User: The target is a response regulator transcription factor from Pseudomonadota, possibly just one domain of it: MNAIREVLAGNIYLSASMHEKLARTLTASRKMPTGLISRLSEREFEVLHLIGLGFSTREIAEKLNRSIKTIDAHRANIKEKLDIPNGKELMRFAIQWIESQ

The starting binder is an antibody Fv with a heavy chain (HC) and a light chain (LC): VH: DVQLQESGPSLVKPSQTLSLTCSVTGDSKTSRSRSWIRKFPGNRLEYMGFVSFNGITNYNPSLKSRISITRDTSKNQYYLDLNSVTTEDTATYYCANGRFSYWGQGTLVTVSA VL: DIVLTQSPATLSVTPGNSVSLSCRASQSVDDNLHWYQQKSHESPRLLIKYASTRLSGIPSRFSGSGSGTDFTLSINSVETEDFGMYFCQQDDSHPFTFGGGTKLEIK

Folding the sequences together gives this model.
Amino acid sequence: MNAIREVLAGNIYLSASMHEKLARTLTASRKMPTGLISRLSEREFEVLHLIGLGFSTREIAEKLNRSIKTIDAHRANIKEKLDIPNGKELMRFAIQWIESQ
Amino acid sequence: DVQLQESGPSLVKPSQTLSLTCSVTGDSKTSRSRSWIRKFPGNRLEYMGFVSFNGITNYNPSLKSRISITRDTSKNQYYLDLNSVTTEDTATYYCANGRFSYWGQGTLVTVSA
Amino acid sequence: DIVLTQSPATLSVTPGNSVSLSCRASQSVDDNLHWYQQKSHESPRLLIKYASTRLSGIPSRFSGSGSGTDFTLSINSVETEDFGMYFCQQDDSHPFTFGGGTKLEIK
Repeated sequence: MNAIREVLAGNIYLSASMHEKLARTLTASRKMPTGLISRLSEREFEVLHLIGLGFSTREIAEKLNRSIKTIDAHRANIKEKLDIPNGKELMRFAIQWIESQ
Repeated sequence: DVQLQESGPSLVKPSQTLSLTCSVTGDSKTSRSRSWIRKFPGNRLEYMGFVSFNGITNYNPSLKSRISITRDTSKNQYYLDLNSVTTEDTATYYCANGRFSYWGQGTLVTVSA
Repeated sequence: DIVLTQSPATLSVTPGNSVSLSCRASQSVDDNLHWYQQKSHESPRLLIKYASTRLSGIPSRFSGSGSGTDFTLSINSVETEDFGMYFCQQDDSHPFTFGGGTKLEIK
């Protein structure tokens, strides 16, 4: 179980082999690996959550009482920490996180 | 698996508040975000809004603050209130998860004098 | 609001033949376009997510394609159980919206 969760710590959009392992583990356990998400700060996790709910950068800025520039910085940091190549894949990852909750 | 069931009055008078409940039973591992969608006569679907698993809401601007979506986590129930209804609010109302992969059976609400 | 225009409004087909249903978005939704089936007196059922990903349990005769603004749902060799309404839906941006639907009916 812990070994499966460590494999799930990888980005869903990594190699084809890692993508397959991640999909299998999400189907089986419905849990996200804690190691991957623990790389995010509390604010970054909050932003990830709102992305998964479908809020735009502007809407997130309004909800969190922050500037759009600050939210863009959080989005960039989330992509960097999770090795996510773009905003489309960030959104898909965030939706998958919400669906596992 | 998860089951969603809508309940409430089938007839509501104009200017009143339409109030519906979504009751959720089954596997707790499924998403706890809930959306309300309605289908008008003529088969037009409209997303109304959601409440997330941690209480964040989003509403369709078309409903202009007439809508409120709330929850009672101890009862695993989700509520829709739509104020100041008119006959144009006659529709079948559905509860679904946040990204619409599971839908309730729907309940027809008629708004009529 | 993103408008999803489905065509045709009604599509008559003899079982065994193949059909294609169109959904056009008023602006790009990337691949955040999903397809639903609704039979009479039933709730909508998700068939295809993200333009082309078929859900588990959906027959392989259903397939989706497209990205951006133009999307297609294809049904190879239509079966009698396939008749009903088909809706596209976008969740690229709020408010989430549905197309007006295509009614698939027996010829």

Where does it sit?

Model: On a mostly helical surface. One part includes the target's His49, Leu50, Gly52 and Leu53, with loop residues Gly54 and Phe55. Another runs from Lys88 through Met91, Arg92, Ile95 and Glu99 to the terminal Gln101. Numbering is sequential along each chain, and antibody positions carry HC or LC. All structures and binding effects here are computed, not measured.

User: Does binding survive aspartate in place of LC Asn32?

Model: No, it is predicted to weaken sharply, with no reliable pose. Asn32, in CDR-L1, only grazes the target's Met91. A negative charge may be unwelcome beside that nonpolar side chain and next to LC Asp31. The starting design remains the current lead.

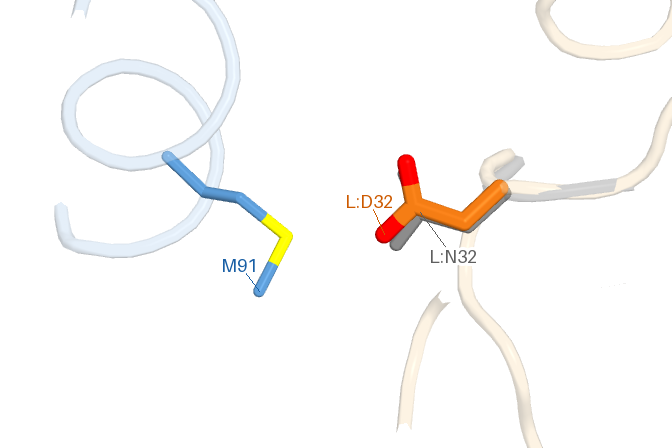
Aspartate in place of LC Asn32 near Met91, with the old side chain gray, the new one orange and target residues blue. Throughout, dashed lines are the polar contacts of just the one model drawn; the discussion ignores those that don't recur across predictions.

User: Would asparagine in place of HC Arg99 hurt the binder's grip?

Model: Yes, badly, according to the prediction. This CDR-H3 arginine hydrogen-bonds to the target's Gly52 backbone and lies against Ile95. Asparagine is probably too short to do both, and the variant finds no convincing placement.

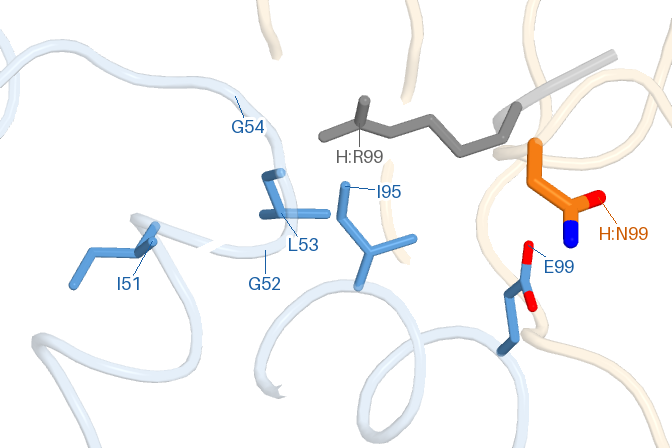
Asparagine in place of HC Arg99, with the target's Gly52, Ile95 and Glu99.

User: Tighter or looser binding with aspartate in place of HC Ile56?

Model: Much looser, as modelled. Ile56, in CDR-H2, nestles against the target's Leu50, Leu53 and Phe55. Burying a carboxylate in that greasy patch is likely costly, and no dependable pose emerges.

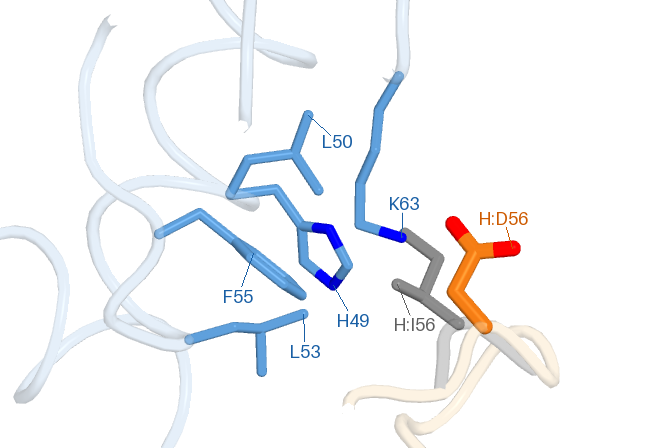
Aspartate in place of HC Ile56, with the target's Leu50, Leu53 and Phe55.

User: Does binding get worse or better with serine in place of HC Ile56?

Model: Far worse, the prediction says, again without a settled pose. Serine is uncharged, so charge alone cannot account for both results. The shared problem is probably the loss of nonpolar bulk against those leucines and the phenylalanine.

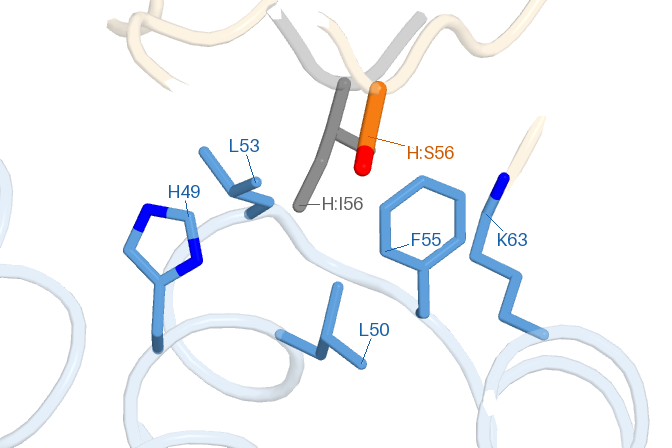
Serine in place of HC Ile56, with the target's Leu50, Leu53 and Phe55.

User: Does isoleucine in place of HC Arg32 make a stronger binder than the current lead, or a weaker one?

Model: A much weaker one is predicted, and its placement is uncertain. Arg32, in CDR-H1, rests against the target's Gln101 and hydrogen-bonds to its backbone. Isoleucine has no side-chain donor or positive charge, which may matter at the end of the target chain.

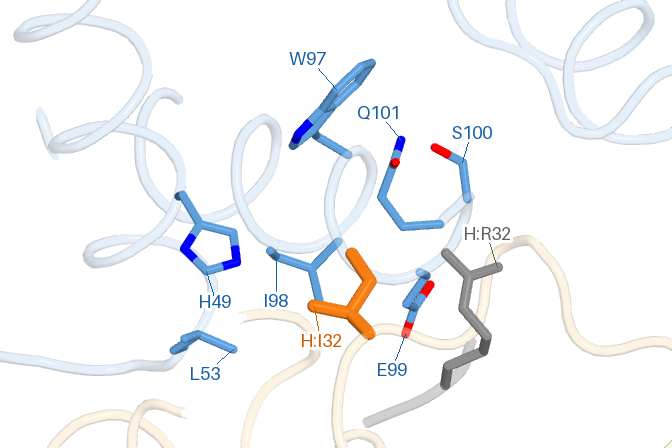
Isoleucine in place of HC Arg32, with the target's Ile98, Glu99 and Gln101.

User: Does binding come through intact with aspartate in place of HC Ser31?

Model: No, computed binding falls steeply, and no trustworthy pose remains. Ser31 sits against the target's Glu99, so aspartate would plausibly bring like charges together. The starting design is still the current lead.

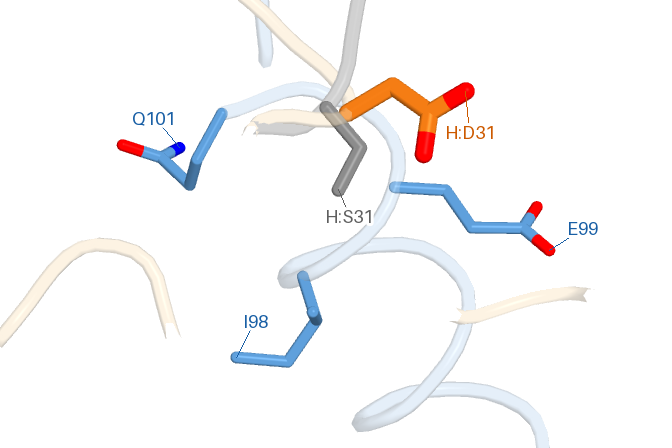
Aspartate in place of HC Ser31, with the target's Ile98, Glu99 and Gln101.

User: Would glutamine in place of LC Asn32 hurt the grip?

Model: No, it is predicted to improve it. Where asparagine just brushes the target's Met91, glutamine packs against it. An extra methylene seems to supply the reach without aspartate's charge. The gain comes even though HC Asn54 loses its hydrogen bond to the target's His49. This variant becomes the current lead.

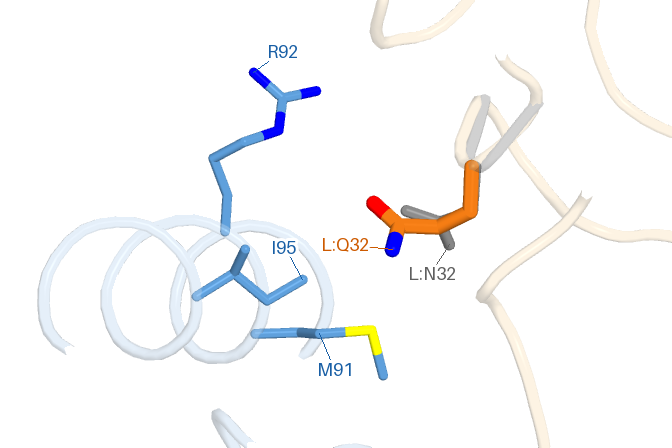
Glutamine in place of LC Asn32, with the target's Met91, Arg92 and Ile95.

User: Tighter or looser with asparagine in place of LC Tyr50?

Model: Far looser, by prediction, with no clear pose. This CDR-L2 tyrosine lies against the target's Arg92. An aromatic ring offers arginine a broad face that a small amide presumably cannot replace.

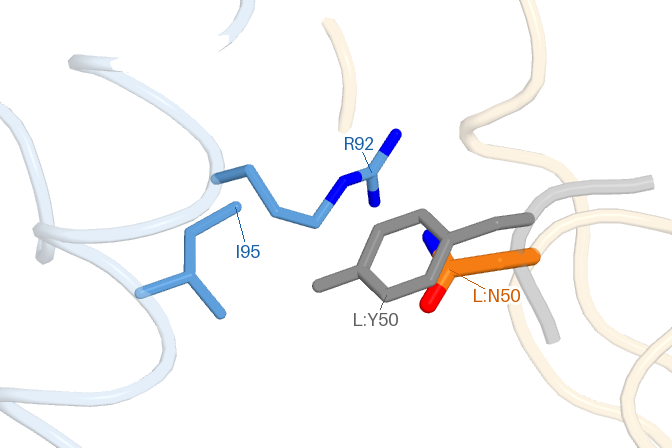
Asparagine in place of LC Tyr50, with the target's Arg92 and Ile95.

User: Is binding worse or better with leucine in place of HC Asn54?

Model: Better, in the model. In the current lead, Asn54 hardly meets the target's His49. Leucine packs against His49, Phe45 and Ile4, suggesting that this part of CDR-H2 faces a surface suited to hydrocarbon.

Other contacts shift too. HC Arg32 picks up a hydrogen bond to the Gln101 backbone, HC Phe53 trades His49 for Trp97, and HC Ile56 loses contact with Phe55. The current lead now carries HC Leu54 and LC Gln32.

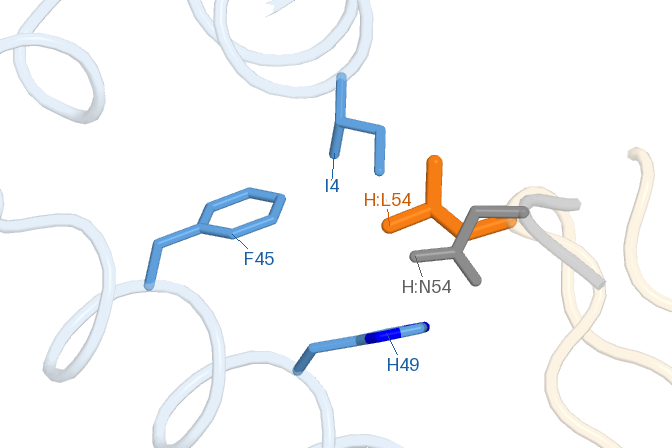
Leucine in place of HC Asn54, with the target's Ile4, Phe45 and His49.

User: With arginine in place of HC Ser31, is the binder stronger or weaker?

Model: Neither; it is predicted to bind about equally. Serine now only skims the target's Ile98, Glu99 and Gln101. Arginine makes a backbone-to-backbone hydrogen bond with Glu99, and HC Thr30 gains contact with Ser100, but no salt bridge appears. The position seems to tolerate a positive charge without profiting from it. Serine stays.

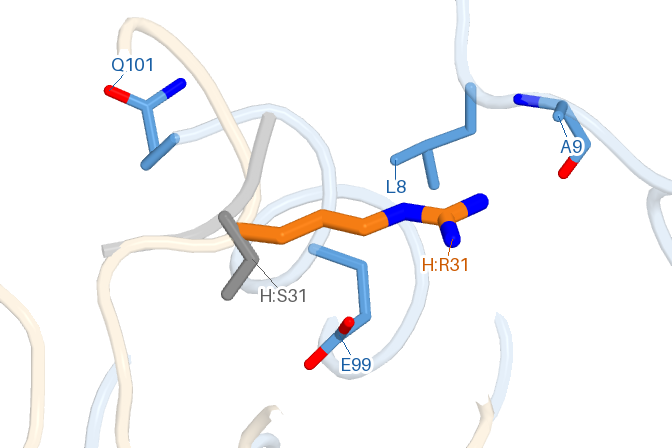
Arginine in place of HC Ser31, with the target's Glu99 and Gln101.

User: Does binding survive asparagine in place of HC Lys29?

Model: No, the prediction is a large loss, with no reliable pose. Lys29, in CDR-H1, has no consistent contact with the target in the current lead, so the contacts don't explain this. Lysine is kept.

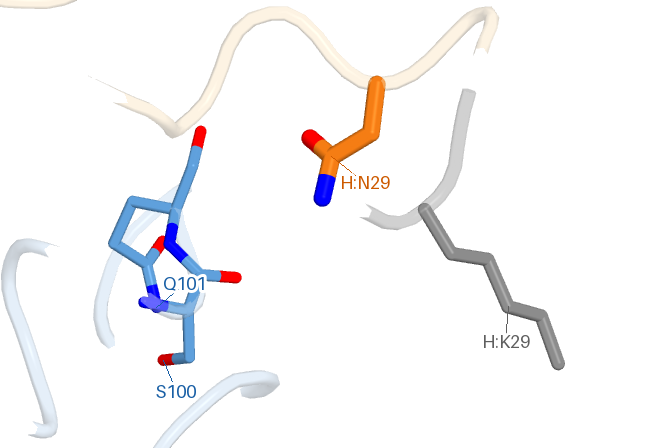
Asparagine in place of HC Lys29, with the target's Ser100 and Gln101.

User: Would glutamine in place of HC Arg99 hurt the grip?

Model: Yes, it is expected to weaken it greatly, leaving the pose unresolved. Arginine here bonds to the target's Gly52 backbone and packs against Ile95 and Glu99. Neither amide substitutes for it, so its full length, its positive charge or both probably matter.

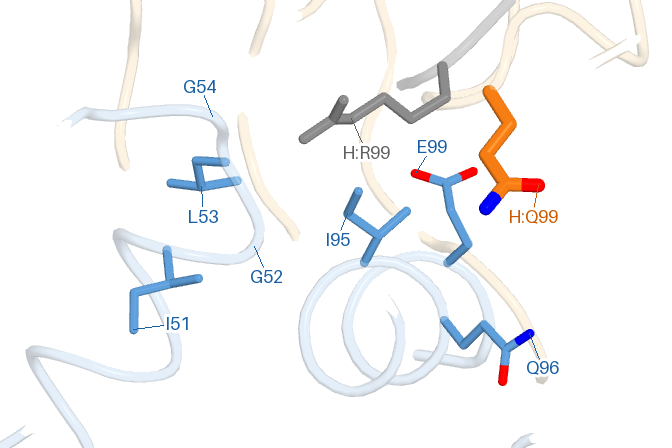
Glutamine in place of HC Arg99, with the target's Gly52, Ile95 and Glu99.

User: Tighter or looser with leucine in place of LC His94?

Model: Tighter, as computed. This CDR-L3 histidine hydrogen-bonds to the target's Leu53 backbone and rests on Gly54 and Phe55. Leucine gives up the bond but keeps the packing, while HC Ile56 regains Phe55. A nonpolar fit around that ring appears to be worth more than the hydrogen bond. Leu94 joins the current lead.

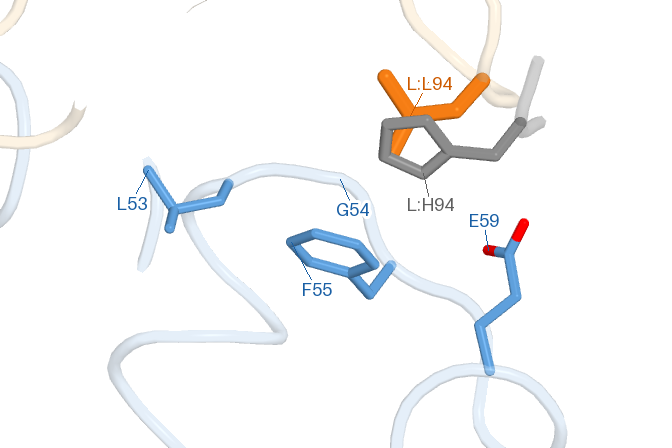
Leucine in place of LC His94, with the target's Leu53, Gly54 and Phe55.

User: Does binding get worse or better with valine in place of HC Gly98?

Model: Better, the model indicates. Glycine grazes the target's Glu99, and valine only lightly touches Glu99 and Leu53. Meanwhile HC Asn97 comes to rest against Glu99, and HC Asn58 eases off Phe55. Valine's own contacts explain little; it may help by restricting the shape of CDR-H3. It is carried into the current lead.

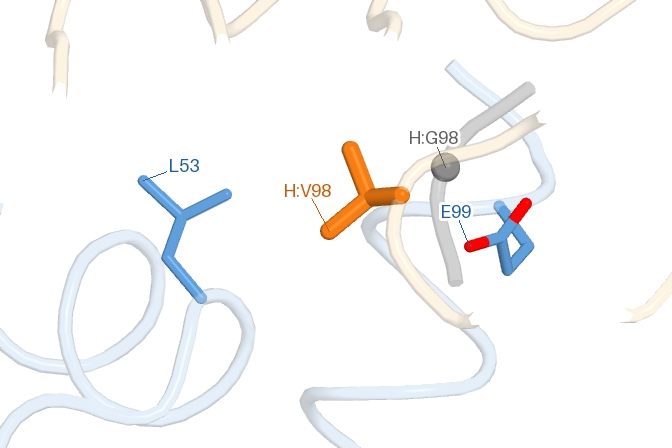
Valine in place of HC Gly98, with the target's Leu53 and Glu99.

User: Which describes tyrosine in place of HC Ser52, a stronger binder or a weaker one?

Model: A far weaker one, by prediction, with no credible placement. Ser52, in CDR-H2, hydrogen-bonds to the target's His49 and tucks against Leu53. There is probably no room for a ring in so close a fit.

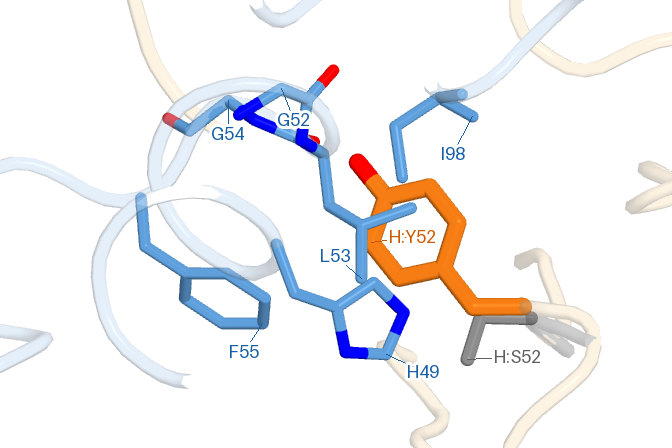
Tyrosine in place of HC Ser52, with the target's His49 and Leu53.

User: Does binding stay intact with arginine in place of HC Asn58?

Model: No, modelled binding drops sharply, and the pose becomes uncertain. Asn58 makes only glancing contact with the target's Phe55, which hardly explains the loss. Crowding or repulsion from the target's nearby Lys63 is possible. Asparagine stays.

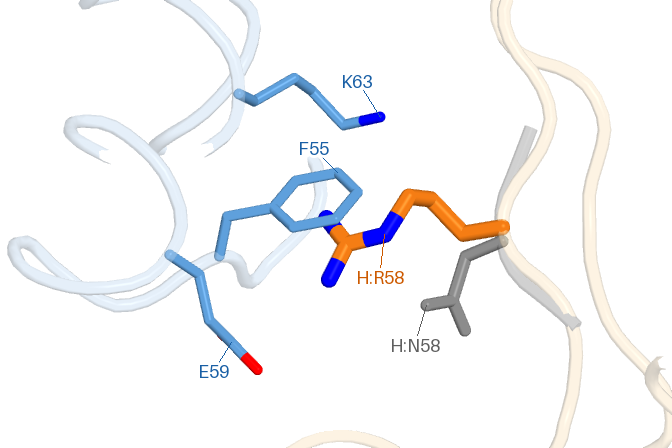
Arginine in place of HC Asn58, with the target's Phe55, Glu59 and Lys63.

User: Would glycine in place of LC Asp92 hurt the grip?

Model: No, predicted binding holds about steady. This CDR-L3 aspartate scarcely reaches the target's Gly54, and glycine makes no lasting contact, so little seems to be at stake. The current lead is unchanged.

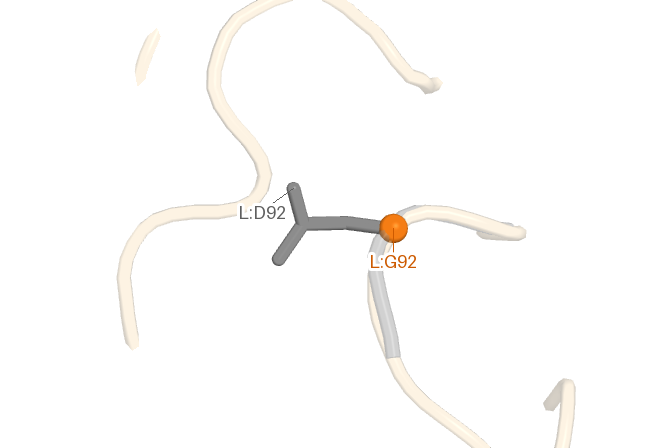
Glycine in place of LC Asp92.

User: Which design comes out best overall?

Model: The one with LC Gln32, LC Leu94, HC Leu54 and HC Val98. It is predicted to bind far better than the start, with a confidently modelled interface: VH: DVQLQESGPSLVKPSQTLSLTCSVTGDSKTSRSRSWIRKFPGNRLEYMGFVSFLGITNYNPSLKSRISITRDTSKNQYYLDLNSVTTEDTATYYCANVRFSYWGQGTLVTVSA VL: DIVLTQSPATLSVTPGNSVSLSCRASQSVDDQLHWYQQKSHESPRLLIKYASTRLSGIPSRFSGSGSGTDFTLSINSVETEDFGMYFCQQDDSLPFTFGGGTKLEIK

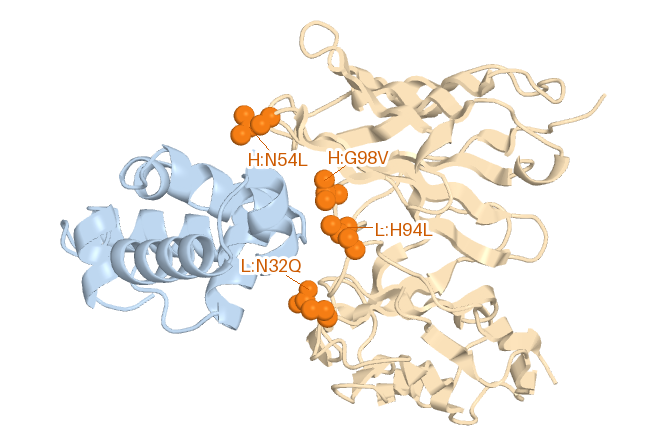
The final complex, with the target pale blue, the binder pale orange and the side chains that differ from the start as orange spheres.

User: What does this target want from a binder?

Model: The predictions favor nonpolar side chains around its Phe45, His49, Leu53 and Phe55, supplied by HC Phe50, Phe53, Leu54 and Ile56 and by LC Leu94. Among them, the small HC Ser52 bonds to His49.

They also favor arginine at HC 99 and HC 32, reaching the backbones of the target's Gly52 and Gln101, and valine over glycine at HC 98. On the light chain, Tyr50 covers the target's Arg92, while Gln32 packs on Met91 and bonds to Arg92. LC Asp31 forms salt bridges with Lys88 and Arg92, though no variant tests it.

They disfavor aspartate at HC 31 or LC 32, small polar residues at HC 56 or LC 50, amides at HC 99, isoleucine at HC 32, tyrosine at HC 52 and arginine at HC 58. HC Lys29 also seems best kept, for reasons the contacts leave unclear.